A tyrosine on a helix of the target, an ATP-cone domain-containing protein, meets both the heavy and light chains of the starting antibody Fv. Small nonpolar residues lie beside it, with charged side chains nearby.

Target sequence: MEQTKYVVKRRNHAHLYDERKVYGSAYAACYVVMLNHRACEKIANKVTKNITTLVHKKKTISSTEIFHHVIRELKKHNKNAAFMYETHRDIA

Starting design: VH: EVQLQQSGAELVKPGASVKLSCTSSGFEFDVYALQWVKQRPEEGLEWIGRIIDFVSYIKYDPKFQGKATITVDTSSNTAYLQLNSLTSEDTALYYCTRLDFRPPPGPDYWGQGTLVTVSA VL: DIQMTQSPASLSASVGETVTITCRASGNIGDNLSWFQQKQGKSPQLLVYSTDRLADGVPSRFSGSGSGTQYSLKINSLQPEDFGTYYCQHDLNGYVTFGGGTKLEIK

Modelled complex:
Amino acid sequence: MEQTKYVVKRRNHAHLYDERKVYGSAYAACYVVMLNHRACEKIANKVTKNITTLVHKKKTISSTEIFHHVIRELKKHNKNAAFMYETHRDIA
Amino acid sequence: EVQLQQSGAELVKPGASVKLSCTSSGFEFDVYALQWVKQRPEEGLEWIGRIIDFVSYIKYDPKFQGKATITVDTSSNTAYLQLNSLTSEDTALYYCTRLDFRPPPGPDYWGQGTLVTVSA
Amino acid sequence: DIQMTQSPASLSASVGETVTITCRASGNIGDNLSWFQQKQGKSPQLLVYSTDRLADGVPSRFSGSGSGTQYSLKINSLQPEDFGTYYCQHDLNGYVTFGGGTKLEIK
Repeated sequence: MEQTKYVVKRRNHAHLYDERKVYGSAYAACYVVMLNHRACEKIANKVTKNITTLVHKKKTISSTEIFHHVIRELKKHNKNAAFMYETHRDIA
Repeated sequence: EVQLQQSGAELVKPGASVKLSCTSSGFEFDVYALQWVKQRPEEGLEWIGRIIDFVSYIKYDPKFQGKATITVDTSSNTAYLQLNSLTSEDTALYYCTRLDFRPPPGPDYWGQGTLVTVSA
Repeated sequence: DIQMTQSPASLSASVGETVTITCRASGNIGDNLSWFQQKQGKSPQLLVYSTDRLADGVPSRFSGSGSGTQYSLKINSLQPEDFGTYYCQHDLNGYVTFGGGTKLEIK
């Protein structure tokens, strides 16, 4: 897979898209609401796959747009995890 | 390339406090957890606690509640462990370690350890 | 909280032997059990995660197994670099517990 094709804008800066940050934040949100290890992995994988597909269709995307899509994806799996993610800023 | 550099050895008196540091390079703390682990000479590993800064989550082993305080300064990529009311039981090697949630999950990088010696 | 009992505390073995180290939990910990190796003077290194999955770069002579309250690390055909101290570890409900360790020495 080619690196560096996709750029995320955050606080007036442009950064390379890093799917590891999406995975880590989704996993952590699930972890802190006490989902077991297997569930955290499953949800984090699904969320990351869907977000990376979205980003792949665009050359640039805002961190705000990623943030809202991650919340939407997390809600499909666990509303408490989505709430934990939603109440914390500067994730992308 | 990923490194955790810990502060130097400490020689302190009983009753004092000490604050250890752990500075990361090659990653940011925003989506990783950071943990502190104690190892006394000739003894096993003891988990002190972890911080997941981005979700404002800190958890301590009950044995360290009130003894240890874990903080992170994201602007300097530095985590801290403060140990209060030091006794001889606190003489130990203290590791910081990064917790990666991706497979293989778990502590994937460890600092070199900081020796704390509590001596009258 | 869950207590981990690791056995044996020490073990002597020769190169080429097969050894098994066990961890017993005081309650069901599911499959989130890891094994670490610590060589003298070095920080611990992850060997096995999720009971039976090898970490990257770990030789296939290492294997983990177990369920419920009893877990094992097996090392087939010991090599000189395998001597050191081994720890099991679980992560459950936000708490982490290490076993007491097993020192593996050359016979």

All structures and outcomes here come from computation, with no affinity measured. Numbering runs sequentially along each chain rather than by an antibody scheme. Each candidate modifies the incumbent, the best design so far.

## Heavy 102 and 103

Q: Would changing heavy arginine 102 and proline 103 to glutamate hurt the binder's grip?

A: Yes, predicted binding weakens. In the incumbent both touch target Tyr23, and heavy Arg102 lies near the similarly charged target Arg20. Acidic replacements might seem suitable, but the candidate cannot be placed reliably and is dropped.

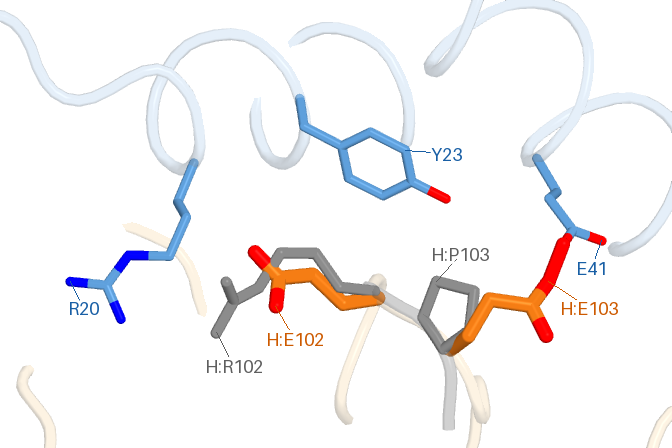
Heavy arginine 102 and proline 103 to glutamate, with old side chains gray, new ones orange, and target Arg20, Tyr23 and Glu41 blue. These views use one predicted model apiece and draw its polar contacts as dashes; the description keeps to bonds found in a majority of the models.

## Heavy 30 and 55

Q: Can heavy aspartate 30 to asparagine, with valine 55 to arginine, be regarded as beneficial?

A: No, the pair is predicted to be detrimental. It removes the charge pairing with target Lys21 and puts a long cation where valine meets target His88. With the pose uncertain, either could be responsible.

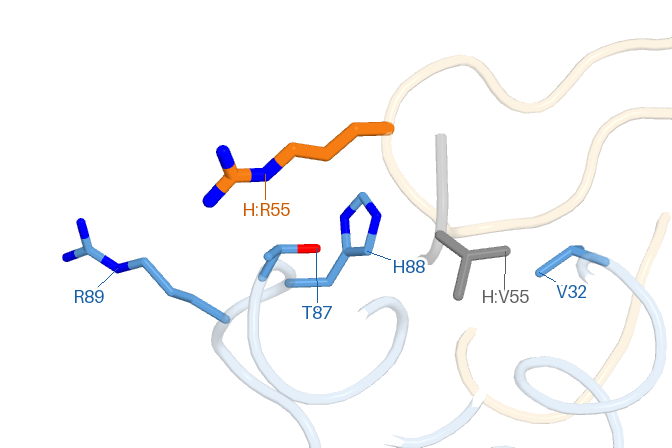
Heavy valine 55 to arginine, overlaid on the incumbent's pose near target Val32 and His88.

## Heavy 101 and light 53

Q: Should I expect heavy phenylalanine 101 to valine, with light arginine 53 to asparagine, to change binding?

A: Yes, much for the worse in the prediction, which yields no dependable pose. Losing the ring against target Tyr27 and Ala28 may outweigh any relief of repulsion between light Arg53 and target Arg38.

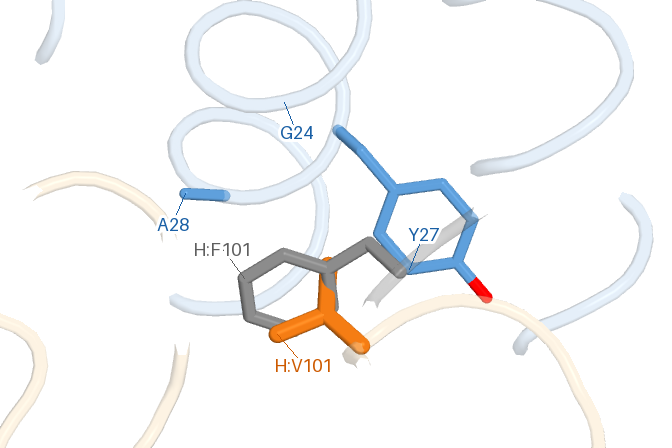
Heavy phenylalanine 101 to valine, beside target Gly24, Tyr27 and Ala28.

## Heavy 106

Q: If heavy glycine 106 to tyrosine were the only difference, would binding remain the same?

A: No, it is expected to decrease. Neither residue touches the target consistently. Heavy Pro105 gains target Tyr27 while heavy Arg102 leaves target Arg20, suggesting a shifted loop without clearly explaining the loss.

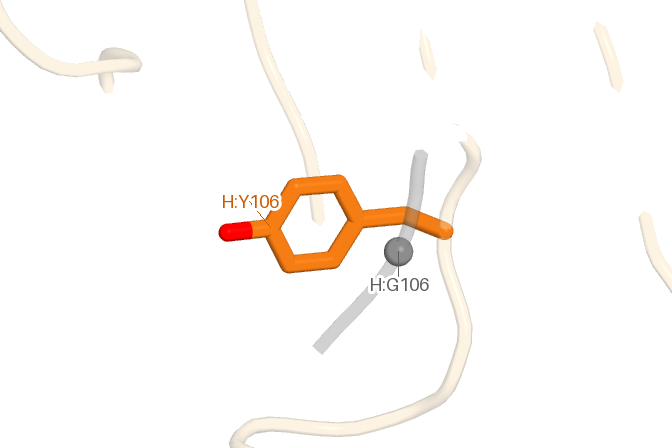
Heavy glycine 106 to tyrosine, with no target residue close enough to draw.

## Heavy 31 and 103

Q: Is heavy valine 31 to serine, with proline 103 to leucine, an upgrade?

A: No, it is a predicted downgrade. The valine rests against target Lys21 and the proline against target Tyr23. Reduced nonpolar contact or a looser loop could matter, but the new pose is too uncertain to tell.

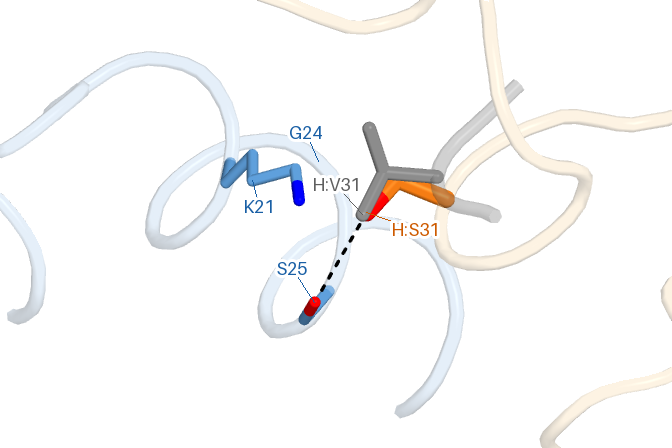
Heavy valine 31 to serine, near target Lys21, Gly24 and Ser25.

## Heavy 54 and 57

Q: What does heavy phenylalanine 54 to lysine, with tyrosine 57 to isoleucine, do to affinity?

A: It sharply lowers predicted affinity, leaving no trustworthy pose. The phenylalanine covers target Ser25, Ala28 and Ile91, and the tyrosine covers target Tyr31 and Val32. Removing both rings while adding charge probably suits this largely nonpolar surface poorly.

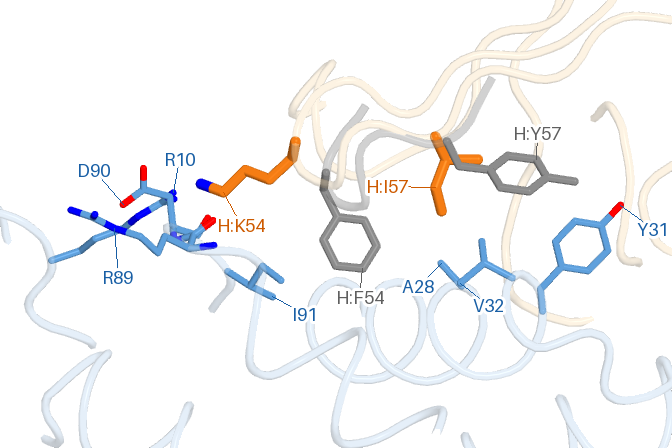
Heavy phenylalanine 54 to lysine and tyrosine 57 to isoleucine, overlaid on the incumbent's pose near target Ala28, Tyr31, Val32 and Ile91.

## Heavy 55 and 101

Q: Would heavy valine 55 to asparagine, with phenylalanine 101 to threonine, hurt the grip?

A: Yes, modelled binding weakens greatly, and no pose is convincing. Polar groups replace hydrophobic ones facing target His88, Tyr27 and Ala28, and may be costlier to bury. The starting design remains the incumbent.

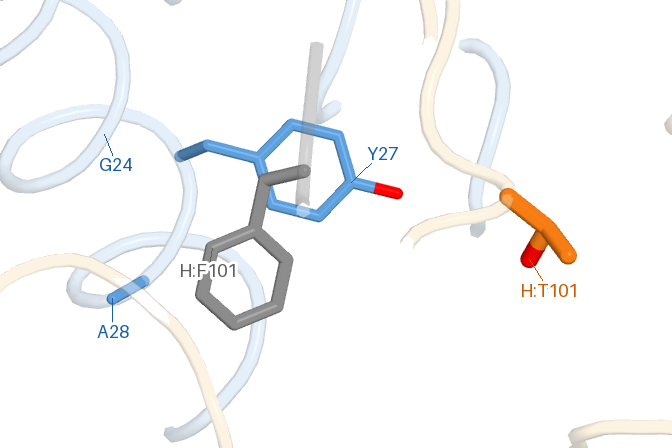
Heavy phenylalanine 101 to threonine, overlaid on the incumbent's pose beside target Gly24, Tyr27 and Ala28.

## Heavy 55 and 106

Q: Is heavy valine 55 to phenylalanine, with glycine 106 to tyrosine, beneficial?

A: Yes, predicted binding improves, and both substitutions carry forward. Where valine reaches only target His88, heavy Phe55 also covers target Ala28, Ala29 and Met84. Heavy Tyr106 meets target His37, while the salt bridge to target Lys21 disappears. Since the tyrosine alone is unfavorable, the phenylalanine probably drives the gain by filling space over the small alanines.

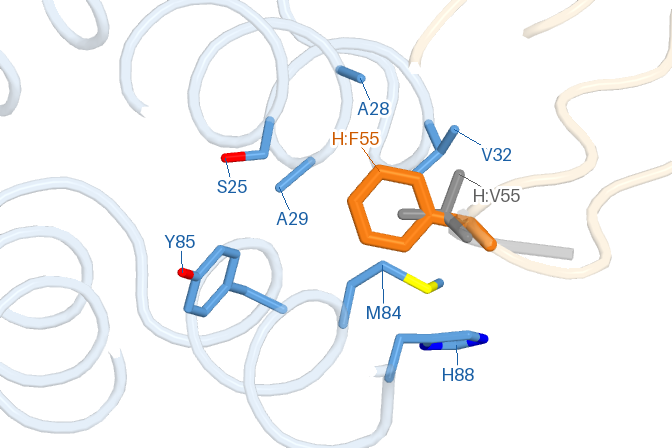
Heavy valine 55 to phenylalanine, among target Ala28, Ala29, Met84 and His88.

## Heavy 29

Q: Should heavy phenylalanine 29 to tyrosine leave binding intact, or change it?

A: It leaves predicted binding about the same. Either ring lies against target Arg20, so the hydroxyl appears to add little. The incumbent keeps phenylalanine.

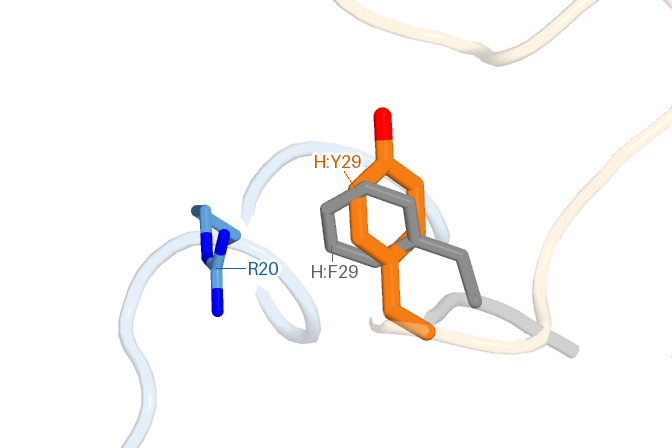
Heavy phenylalanine 29 to tyrosine, beside target Arg20.

## Light 93

Q: With light asparagine 93 to phenylalanine as the only difference, would binding remain the same?

A: Yes, computed binding holds roughly steady. Both side chains only graze target Met34, so the ring probably buries little surface. Asparagine stays.

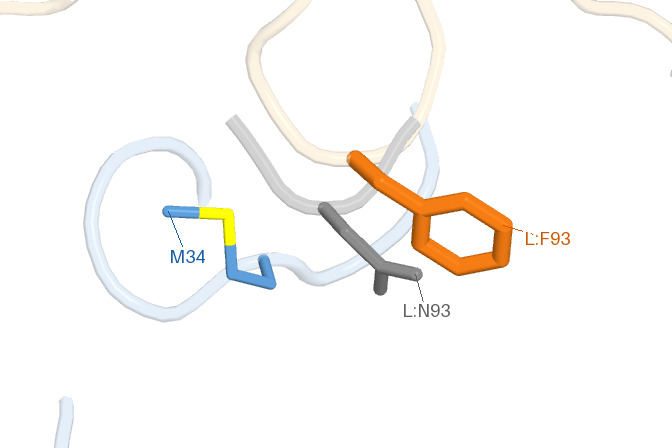
Light asparagine 93 to phenylalanine, near target Met34.

## Heavy 57

Q: Is heavy tyrosine 57 to tryptophan an upgrade over the incumbent?

A: Yes, it is a predicted upgrade and is adopted. The incumbent's tyrosine contacts only target Val32, whereas the broader indole also reaches target Tyr31. That plausibly outweighs the packing lost between light Asp31 and target Arg38.

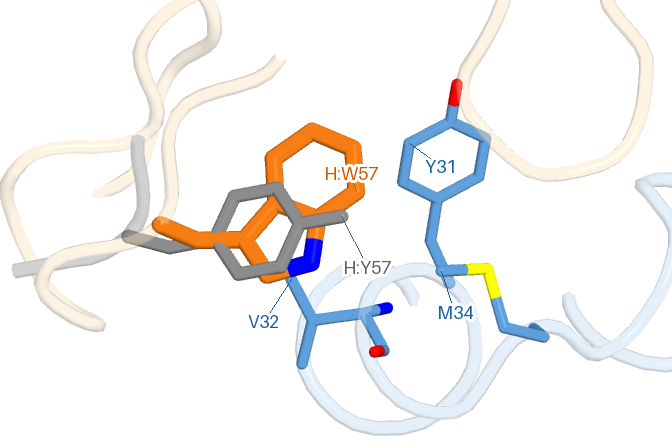
Heavy tyrosine 57 to tryptophan, beside target Tyr31, Val32 and Met34.

## Heavy 57 and 102

Q: What does heavy tryptophan 57 to tyrosine, with arginine 102 to glutamate, do to affinity?

A: Computed affinity falls steeply. The reversion gives up its contact with target Tyr31, while heavy Glu102 leaves target Tyr23 and leans on target Arg20 without a salt bridge. Both losses may contribute, despite the removal of a repulsive charge.

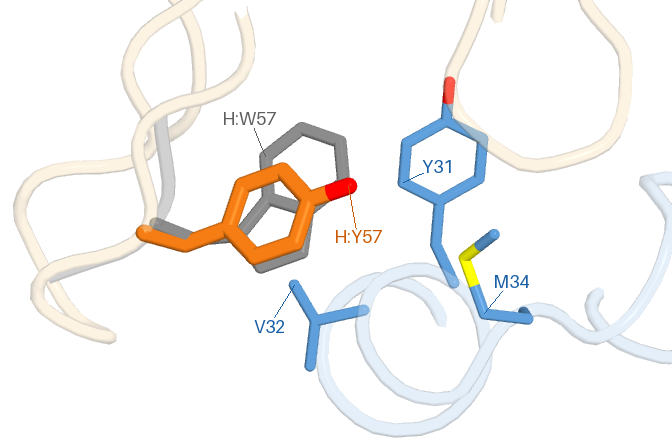
Heavy tryptophan 57 to tyrosine, beside target Tyr31, Val32 and Met34.

## Heavy 54 and 57 revisited

Q: Would heavy phenylalanine 54 to alanine, with tryptophan 57 to phenylalanine, hurt the grip?

A: No, the modelled grip improves, and both substitutions are kept. Heavy Ala54 surrenders packing against target His88 and Ile91, merely brushing the histidine. Heavy Phe57 retains target Tyr31 and Val32 and adds Met34, and light Arg53 no longer crowds target Arg38. The smaller residues may let the loop settle better, though neither earns separate credit.

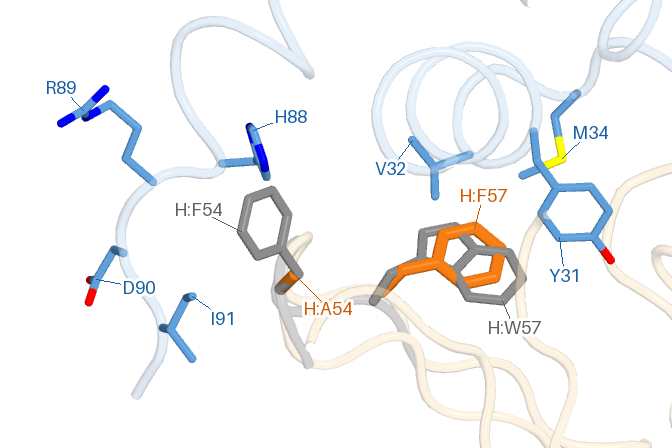
Heavy phenylalanine 54 to alanine and tryptophan 57 to phenylalanine, with target Tyr31, Val32, Met34 and His88.

## Heavy 54

Q: Can heavy alanine 54 to tyrosine be regarded as beneficial?

A: No, it is computed to be detrimental. The ring only skims target His88 and Arg89. Heavy Val31 gains target Ser25, but light Asn32 loses its hydrogen bond to the backbone of target His37, suggesting that the bulk shifts the binder for little return.

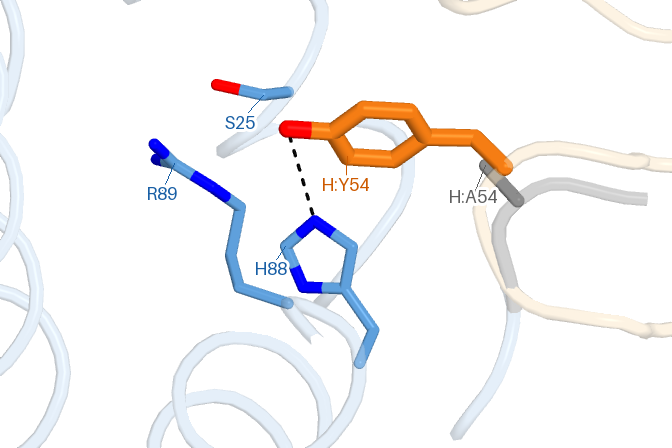
Heavy alanine 54 to tyrosine, near target Ser25, His88 and Arg89.

## Heavy 101 and 105

Q: Should I expect heavy phenylalanine 101 to serine, with proline 105 to alanine, to leave binding intact?

A: No, predicted binding becomes far worse. The phenylalanine spans target Gly24, Tyr27, Ala28 and Tyr31, of which serine keeps only Tyr27. Alanine loses proline's contact with that same residue, and heavy Glu28 and Phe29 release target Arg20. Uncovering the helix face is the likely cost.

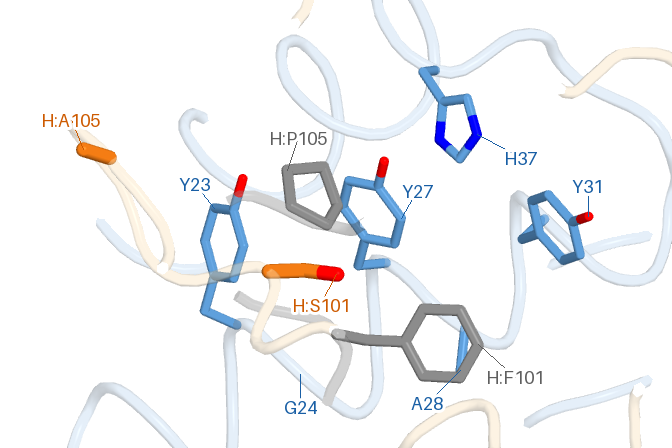
Heavy phenylalanine 101 to serine and proline 105 to alanine, with target Gly24, Tyr27, Ala28 and Tyr31.

## Heavy 106 revisited

Q: If heavy tyrosine 106 to glutamine were the only change, would binding remain the same?

A: Yes, approximately, according to the prediction. Glutamine loses the ring's contact with target His37, but light Ser50 gains a hydrogen bond there and light Asn32 trades its hydrogen bond for packing. These and other shifts seem to balance, and tyrosine stays.

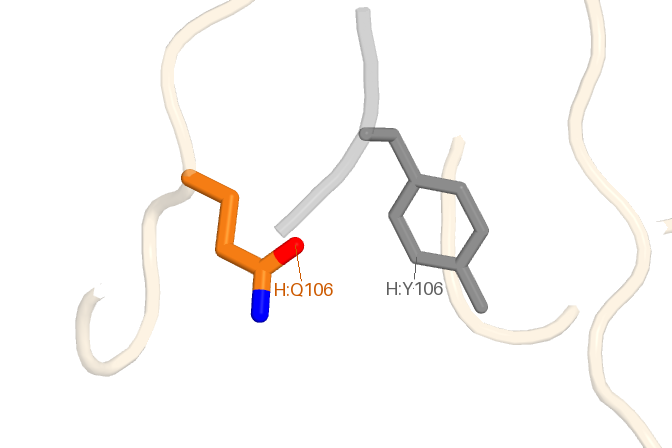
Heavy tyrosine 106 to glutamine, with the incumbent overlaid on the new pose and no target residue within drawing range.

## Heavy 55 and 57

Q: Is heavy phenylalanine 55 to isoleucine, with phenylalanine 57 to tyrosine, an upgrade?

A: No, it is a large predicted downgrade, without a reliable pose. Isoleucine may lack the reach to span target Ala28, Ala29, Val32, Met84 and His88, and a hydroxyl may fit poorly near target Val32 and Met34.

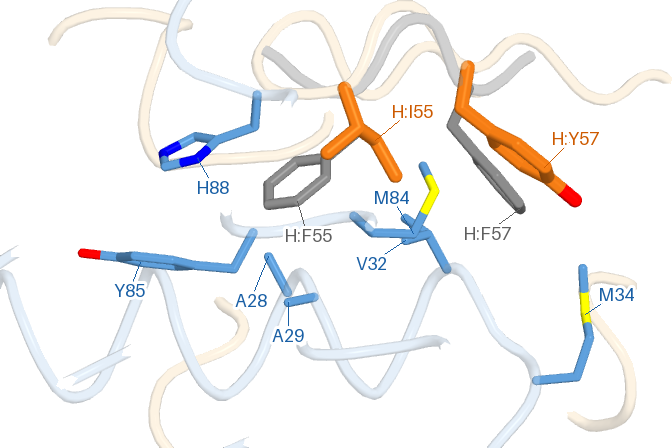
Heavy phenylalanine 55 to isoleucine and phenylalanine 57 to tyrosine, overlaid on the incumbent's pose near target Ala28, Val32, Met34 and Met84.

## Heavy 101 and light 91

Q: What does heavy phenylalanine 101 to aspartate, with light aspartate 91 to serine, do to affinity?

A: Expected affinity drops greatly, and the binder's placement becomes uncertain. A charge replaces the ring covering the target helix, and the light carboxylate that hydrogen-bonds to target Tyr31 and His37 is removed. Either could be costly.

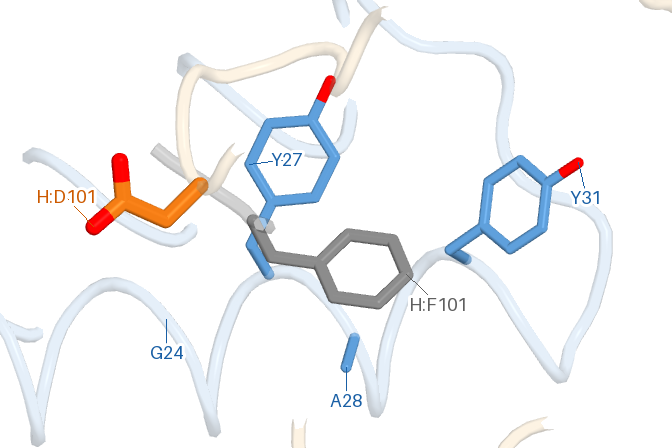
Heavy phenylalanine 101 to aspartate, overlaid on the incumbent's pose beside target Gly24, Tyr27, Ala28 and Tyr31.

## What the target wants

The best design is the thirteenth candidate, carrying heavy Ala54, Phe55, Phe57 and Tyr106. It is predicted to bind far better than the start, with a confidently modelled interface.

Final design: VH: EVQLQQSGAELVKPGASVKLSCTSSGFEFDVYALQWVKQRPEEGLEWIGRIIDAFSFIKYDPKFQGKATITVDTSSNTAYLQLNSLTSEDTALYYCTRLDFRPPPYPDYWGQGTLVTVSA VL: DIQMTQSPASLSASVGETVTITCRASGNIGDNLSWFQQKQGKSPQLLVYSTDRLADGVPSRFSGSGSGTQYSLKINSLQPEDFGTYYCQHDLNGYVTFGGGTKLEIK

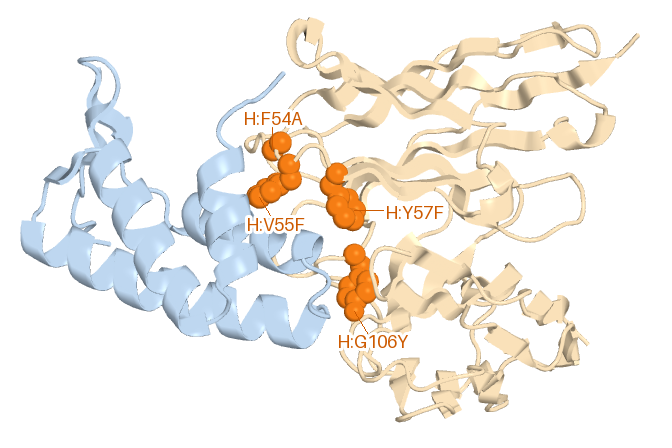
The final complex, with the target pale blue, the binder pale orange and side chains differing from the start as orange spheres.

The predictions favor aromatic rings over the target's nonpolar surface: heavy Phe101 across target Gly24, Tyr27, Ala28 and Tyr31, heavy Phe55 between target Ala28 and Met84, and heavy Phe57 against target Tyr31, Val32 and Met34. Tryptophan also outperforms tyrosine at heavy 57. Beside these rings, heavy 54 does better as alanine than as tyrosine.

The favored design also keeps hydrogen bonds from heavy Arg50 and light Asp91 to target Tyr31, plus salt bridges to target Arg20, Arg38 and Glu41, though none is tested alone. Tyrosine at heavy 29, glutamine at heavy 106 and phenylalanine at light 93 make little difference.

The predictions disfavor every candidate that shrinks heavy 101, makes heavy 55 polar, replaces heavy Pro103 or Pro105, or reverses the charge of heavy Arg102. Those warnings come from paired substitutions, but together they argue against giving up close packing for an apparently better charge match.